Student: The target is the small subunit of bacterial nitrite reductase (NADH): MSWITVCKLDDIVPNTGVCALVGGRQVAVFRLDDDSVYAMSNHDPYSRANVLSRGIVGDLKGELVVASPVYKQHFSLVSGQCLEDPQVRVAVYPARVDGDVVMVEA

The starting nanobody is: EVQLVESGGGVVQPGGSLRLSCAASGFEIYLFPLYWYRQAAGIERELIASIAYRDRTEYADSVKGRFTISRDNSENTMYLQMNSLRAEDTGLYYCVKQRVVLNPDPDDDDYDHWGQGTLVTVSS

Co-folded model of the target and the binder:
């Protein structure tokens, strides 16, 4: 397990995400207004498509979430758990900002 | 386009020194991890040194204490200083960058970027 530089922080518009293809996996990486970053699998289990990086980032009852762009399920940016169905979870990865860059442990 | 061009290889006697260079283009070297690999005839490629963000370095046990990886960000160039060379160090030396693709198309791959290699021969 190692930390990988994904991109510059400024490559991610605040309150949006990008998808990083690394090591055969698509990782969605989100940047919030406070420049915190979160990483999860880009695969949406409901639509079966790699789309979560294009979802809408927000706050739902105090939980930081991304809403899938297809069927609108909400996944916690912290745990990956689907708020509508607690039995469904998307893989999350440690992510951090280090100087000018975004790093993900994957 | 990412390009990596190695140079500085040659023939040297045991105990001698060489300095390899890897000229990089298409990215800023200080932002990404870079690696030196070598391949001796009939042997699998071996990772021998790495330099990561903020110049964090790691070395294979076989070269530790003899080789030093570094980079010059103003020249966008990575180096490998090889001292106390041994016959076992003979091989093709490659500069490598891990590939990361943002917002990939379906046809994008994630195979690492490799230079063409520079040959080091240590012979008595």
């Amino acid at each position: 397990m190692s930390w990988i530089t994904v991109c510059k922080l400024d490559d991610i518009v605040p309150n949006t995400g990008v998808c990083a293809l690394v090591g055969g996996r698509q990782v969605a990486v989100f940047r919030l207004d406070d420049d915190s970053v979160y990483a999860m699998s880009n695969h949406d289990p409901y639509s079966r498509a790699n789309v979560l990086s294009r979802g809408i980032v927000g706050d739902l009852k105090g939980e930081l979430v991304v809403a899938s762009p297809v069927y609108k399920q909400h996944f916690s940016l912290v745990s990956g758990q689907c708020l509508e169905d607690p039995q469904v979870r998307v893989a999350v990865y440690p992510a951090r900002v280090d100087g000018d860059v975004v790093m993900v442990e994957a | 386009e990412v390009q990596l061009v190695e140079s500085g290889g040659g023939v040297v006697q045991p105990g001698g020194s060489l300095r390899l260079s890897c000229a990089a283009s298409g990215f800023e070297i200080y932002l990404f991890p870079l690696y030196w690999y070598r391949q001796a005839a009939g042997i699998e490629r071996e990772l021998i040194a790495s330099i990561a963000y903020r110049d964090r370095t790691e070395y294979a046990d076989s070269v530790k204490g003899r080789f030093t990886i570094s980079r010059d960000n103003s020249e966008n160039t990575m180096y490998l200083q090889m001292n106390s060379l041994r016959a076992e160090d003979t091989g093709l030396y490659y500069c490598v960058k891990q590939r990361v693709v943002l917002n990939p198309d379906p046809d994008d791959d994630d195979y690492d970027h490799w230079g063409q290699g520079t040959l080091v021969t240590v012979s008595s």

Tutor: Every structure and outcome here is a model's prediction, not a measurement.

Student: Numbering each chain sequentially, the first design puts lysine in place of binder Arg99 and phenylalanine in place of Leu102, both in CDR3. Arg99 grazes target Leu21 and Val22; Leu102 rests against target Cys7 and Ala20. Does this cost us any binding?

Tutor: Yes, predicted binding falls sharply, and no reliable binding arrangement emerges. The bulkier ring may fit poorly, but either replacement could be responsible. The starting design remains our baseline.

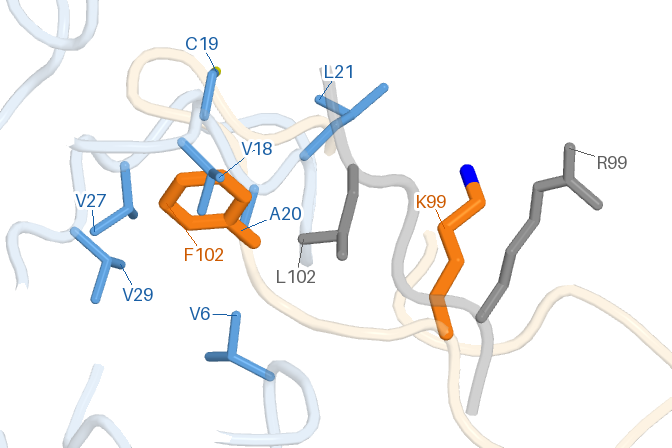
Phenylalanine replacing Leu102 and lysine replacing Arg99, old side chains gray and new orange, with target residues including Val18, Ala20 and Leu21 in blue. Each close-up shows one of several predicted models, with close polar atoms joined by dashes; some don't hold up in repeat predictions, and the text doesn't count them.

Student: Next come tyrosine in place of Leu31, serine in place of Tyr53 and tyrosine in place of Val101, one per CDR. The originals hydrogen-bond to the target at Thr5, at Asp98 and Asp100, and at Leu21, respectively. Can you tell me whether this damages the interface?

Tutor: Yes, predicted binding suffers badly, and the binder's placement becomes uncertain. Removing one ring while adding others may spoil the fit.

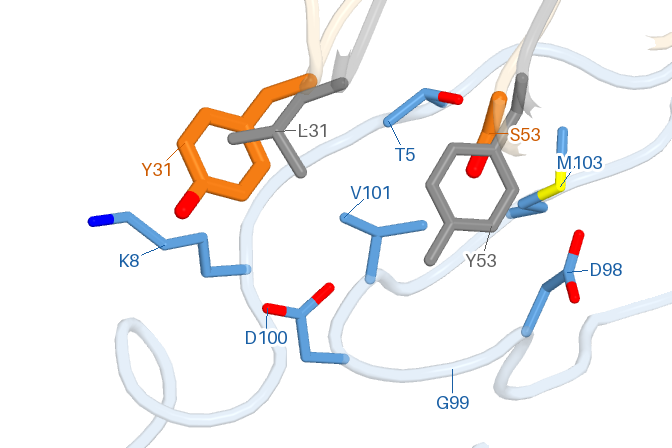
Serine replacing Tyr53 and tyrosine replacing Leu31, with target Thr5, Lys8 and Asp98.

Student: Take aspartate in place of Glu28 in CDR1 and glycine in place of Arg99. Glu28 forms a salt bridge with target Lys8, while Arg99 only skims the target. Might this design bind more poorly?

Tutor: No, it is expected to bind better and becomes the baseline. The salt bridge and the hydrogen bonds to target Thr5 and Asp98 disappear, but binder Leu102 reaches target Asp11, and binder Asp110 meets target Val22. Glycine, itself hardly touching, may let CDR3 settle closer, though its effect isn't isolated.

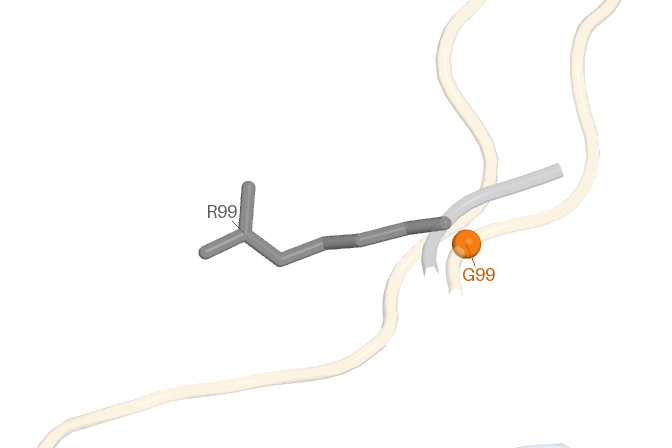
Glycine replacing Arg99, with no target residue close enough to draw.

Student: In CDR3, consider isoleucine in place of Asn103, tryptophan in place of Pro104 and glutamate in place of Asp108. Asn103 hydrogen-bonds to target Cys19, Pro104 lies against target Cys19 and Leu21, and Asp108 brushes that leucine. Is recognition compromised?

Tutor: Yes, severely in the prediction, with no dependable complex. Losing asparagine's hydrogen bonding and proline's rigidity could unsettle pairing with the target strand.

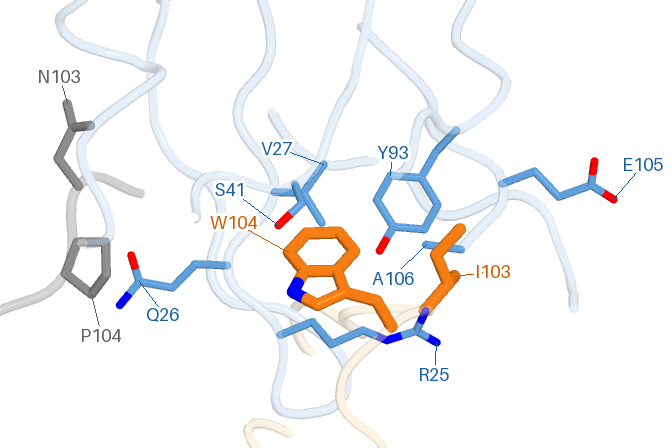
Tryptophan replacing Pro104 and isoleucine replacing Asn103, with target Arg25, Gln26 and Val27.

Student: Binder Asp110 touches target Leu21 and Val22 and hydrogen-bonds to the backbone of target Gly23 and Gly24. Is binding lower or higher with tyrosine in place of Asp110 and tryptophan in place of the peripheral Asp108?

Tutor: Predicted binding is much lower, and the new contacts are unclear. Two large rings may crowd this glycine loop.

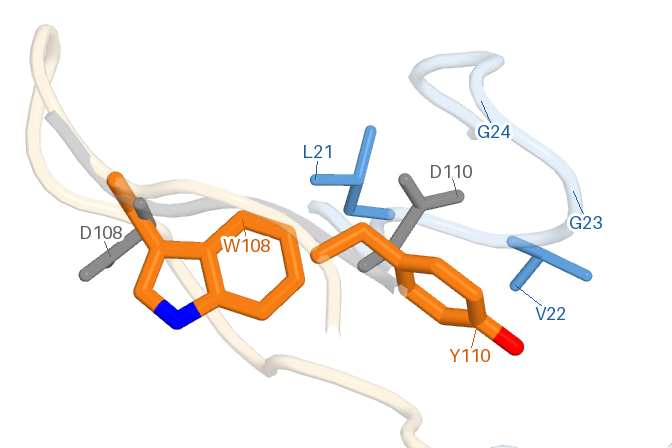
Tyrosine replacing Asp110 and tryptophan replacing Asp108, with target Leu21 through Gly24.

Student: What about histidine in place of Pro33, leucine in place of Gln98 and isoleucine in place of Gly99? Gln98 leans on target Ile4; Pro33 grazes target Thr5, and Gly99 target Leu21 and Val22. Does that cost binding?

Tutor: Yes, a large loss is predicted, without a trustworthy placement. Branched isoleucine might restrict CDR3's shape, but the other replacements could matter too.

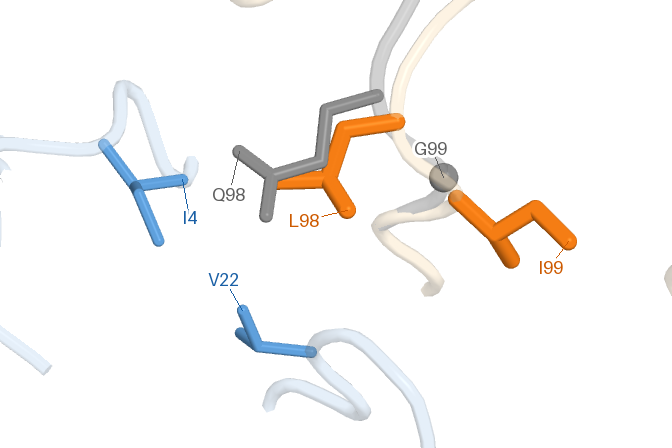
Leucine replacing Gln98 and isoleucine replacing Gly99, with target Ile4 and Val22.

Student: Now we have isoleucine in place of Leu31, serine in place of Ala52 and aspartate in place of Tyr111. Only Leu31 has steady contacts, with target Lys8 and Val101. Could you say whether the interface is damaged?

Tutor: No, predicted binding benefits, and all three join the baseline. Ile31 touches the same residues and the other two still make no steady contact, so the contacts don't explain the gain.

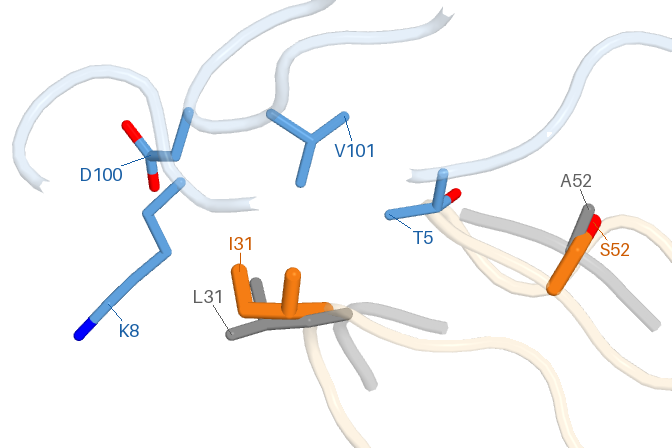
Isoleucine replacing Leu31 and serine replacing Ala52, with target Lys8 and Val101.

Student: Binder Pro33 only brushes target Thr5, and Glu58 in CDR2 has no lasting target contact. Might glutamate in place of Pro33 and lysine in place of Glu58 weaken binding?

Tutor: No, similar binding is expected, so the baseline stays. Neither new residue engages the target. Binder Asp28 and Tyr30 gain contact with target Lys8, while target Thr5 trades binder Phe32 for a hydrogen bond with Ile31. These shifts may cancel out.

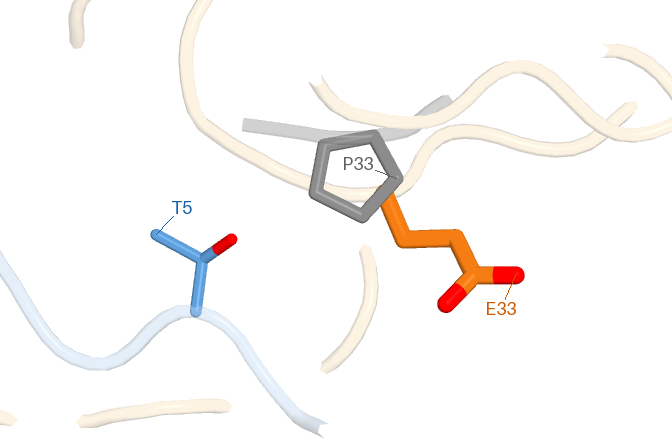
Glutamate replacing Pro33, with target Thr5.

Student: Does methionine in place of Leu34, again with lysine in place of Glu58, compromise recognition? Neither original steadily touches the target.

Tutor: Yes, modelled recognition worsens. Both remain out of contact, so the effect is probably indirect. Binder Leu102 leaves target Ala20 while polar contacts form elsewhere, which gives no clear explanation.

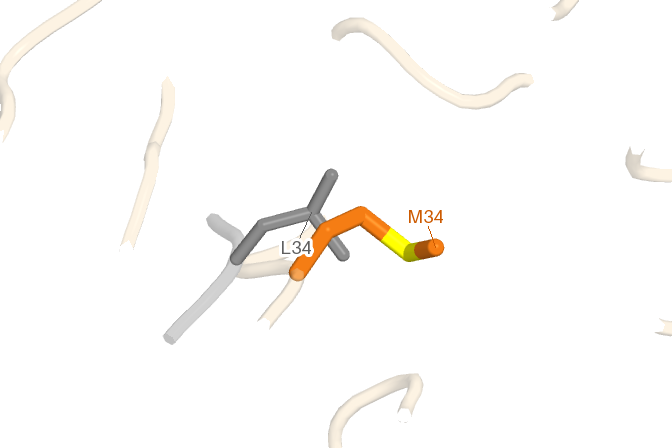
Methionine replacing Leu34, with no target residue near enough to show.

Student: Is binding lower or higher with isoleucine in place of Phe32, leucine in place of Gln98 and serine in place of Asp110? The originals meet target Thr5, Ile4 and Leu21 through Gly24, respectively.

Tutor: Far lower, as modelled. Ile32 and Leu98 hardly reach their partners, and Ser110 keeps the hydrogen bond to target Gly24 but not Gly23. Looser packing and weaker loop anchoring may add up.

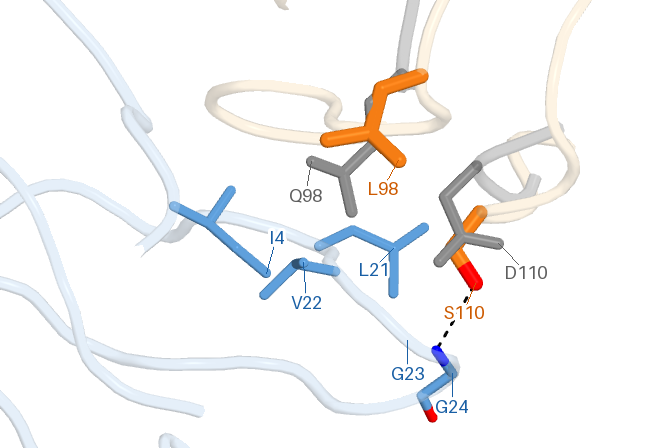
Serine replacing Asp110 and leucine replacing Gln98, with target Ile4, Gly23 and Gly24.

Student: Consider isoleucine in place of Leu102, serine in place of Asn103 and isoleucine in place of Asp109. Leu102 meets target Cys7 and Ala20, Asn103 meets target Val18 and Cys19, and Asp109 skims target Leu21. Is there a cost?

Tutor: Yes, a heavy predicted one. Ile102 adds target Val6 and Val18, but Ile109 makes no steady contact, and Ser103 keeps only the backbone pairing with target Cys19. Extra hydrophobic contact may not make up for asparagine's side chain.

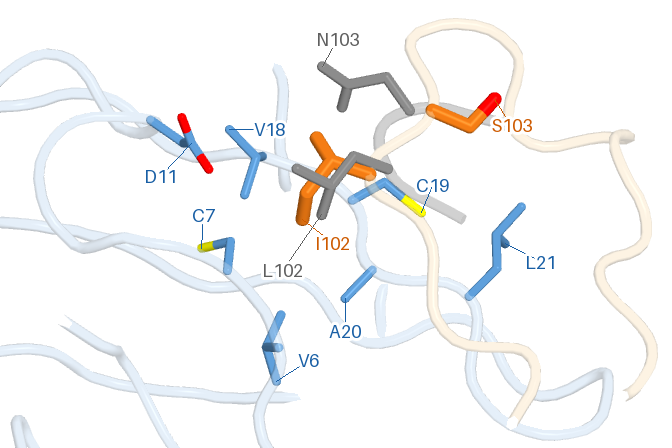
Isoleucine replacing Leu102 and serine replacing Asn103, with target Cys7, Val18 and Cys19.

Student: Can you tell me whether alanine in place of Asp55, with lysine in place of Glu58, damages the interface? Neither CDR2 residue holds a target contact.

Tutor: Yes, computed binding suffers greatly. Neither gains a contact, and binder Arg56 loses its salt bridge to target Asp98. Removing two nearby negative charges might reorganize CDR2.

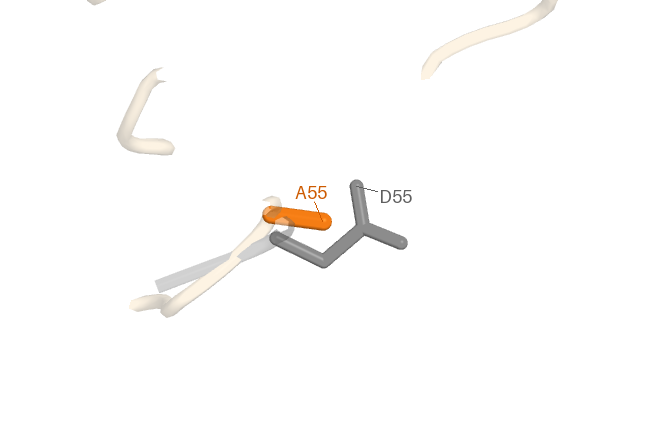
Alanine replacing Asp55, with no target residue within drawing distance.

Student: Binder Tyr53 lies against target Asp98, Gly99 and Val101 and hydrogen-bonds to target Asp100; binder Pro104 covers target Cys19 and Leu21. Might arginine in place of Tyr53 and serine in place of Pro104 bind more poorly?

Tutor: Yes, much poorer binding is expected. Arg53 forms a salt bridge with target Asp98 and Ser104 a hydrogen bond with target Gln26, but CDR3 loses packing along the target strand. The new polar contacts apparently cannot replace what the rings provide.

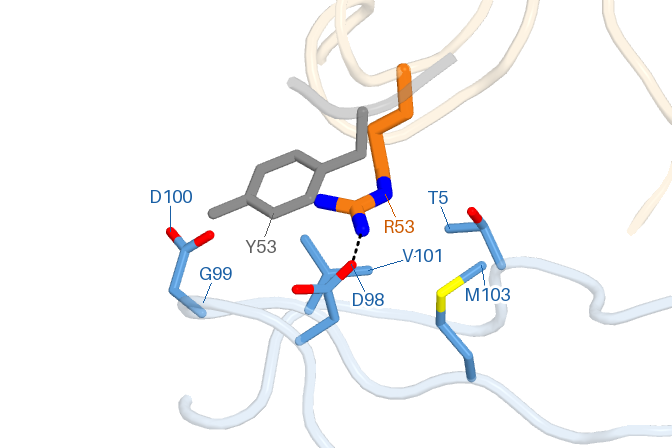
Arginine replacing Tyr53, with target Asp98 through Val101.

Student: Do threonine in place of Pro33 and methionine in place of Asn103 compromise recognition? The proline grazes target Thr5; the asparagine engages target Val18 and Cys19.

Tutor: Yes, predicted recognition declines. Thr33 has no steady contact, and Met103 retains only backbone pairing with target Cys19. That again suggests asparagine's side chain matters.

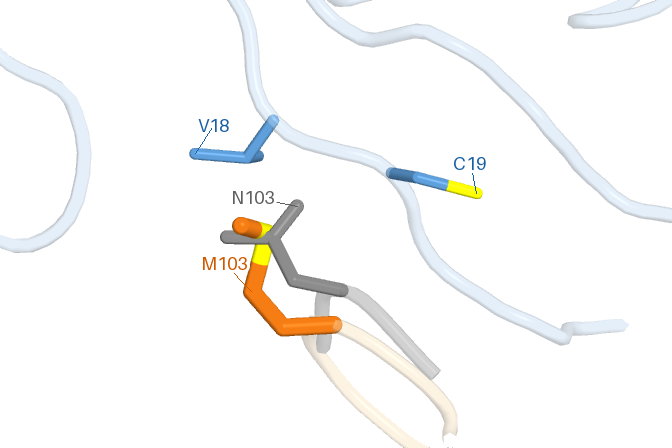
Methionine replacing Asn103, with target Val18 and Cys19.

Student: Is binding lower or higher with lysine in place of Tyr53 and tyrosine in place of Pro104? Those originals cover the target's Asp98 region and its Cys19 and Leu21.

Tutor: It is predicted to be far lower, with no convincing arrangement. Flexible lysine may not match a flat ring, and tyrosine cannot constrain a backbone as proline does.

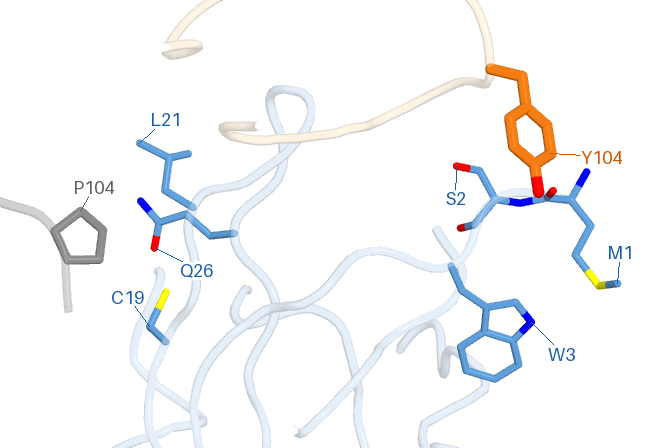
Tyrosine replacing Pro104, with target Cys19, Leu21 and Gln26.

Student: Take glutamate in place of Pro33, methionine in place of Leu34 and isoleucine in place of Arg56. The first two have little or no target contact. Arg56 pairs with target Asp98 but sits near the positively charged target Arg96. Does this cost anything?

Tutor: No, it gains predicted binding and becomes the baseline. None of the new residues steadily touches the target. Binder Asp28 and Tyr30 engage target Lys8, although packing at target Thr5 and Ala20 loosens. The replacements at 33 and 34 brought no gain earlier, so relief of arginine repulsion is plausible, but those designs also carried Lys58.

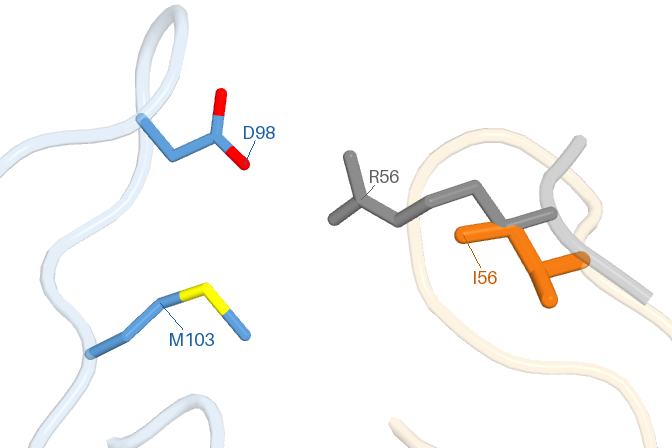
Isoleucine replacing Arg56, with target Asp98 and Met103.

Student: Which design is best overall?

Tutor: This one, carrying Asp28, Ile31, Glu33, Met34, Ser52, Ile56, Gly99 and Asp111. It is predicted to bind far better than the start, with a confidently modelled interface: EVQLVESGGGVVQPGGSLRLSCAASGFDIYIFEMYWYRQAAGIERELIASISYRDITEYADSVKGRFTISRDNSENTMYLQMNSLRAEDTGLYYCVKQGVVLNPDPDDDDDDHWGQGTLVTVSS

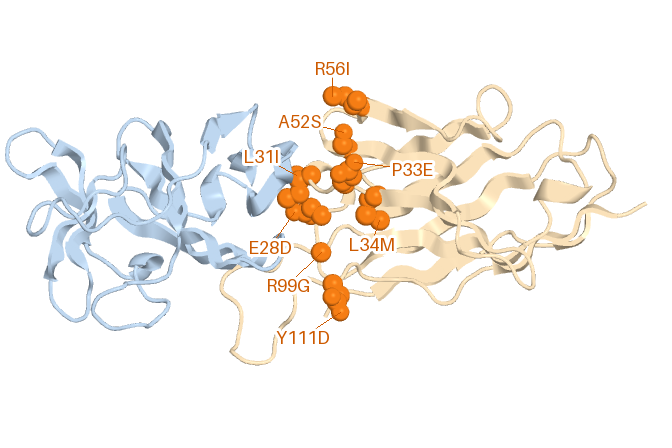
The final complex, target pale blue and binder pale orange, with side chains that differ from the start as orange spheres.

Student: So what does this target want from a binder?

Tutor: The predictions favor a CDR3 whose Val101 and Asn103 pair backbone to backbone with target Leu21 and Cys19. Asparagine adds a side-chain hydrogen bond, binder Val100, Leu102 and Pro104 supply hydrophobic packing, and compact Asp110 holds the target's glycine loop.

They also favor aromatic Tyr53 and positive Arg54 beside target Asp98, acidic Asp28 and aromatic Tyr30 beside target Lys8, and aliphatic Ile31 against target Thr5 and Val101. Gains accompany replacements around this core, including glycine at binder position 99 and an uncharged residue at 56.

They disfavor aromatics at binder positions 101, 102, 104 and 110, giving up Tyr53, Asn103, Pro104 or Asp110, and stripping CDR2 of its acidic residues. Because the replacements come in groups, each single-position preference remains an inference.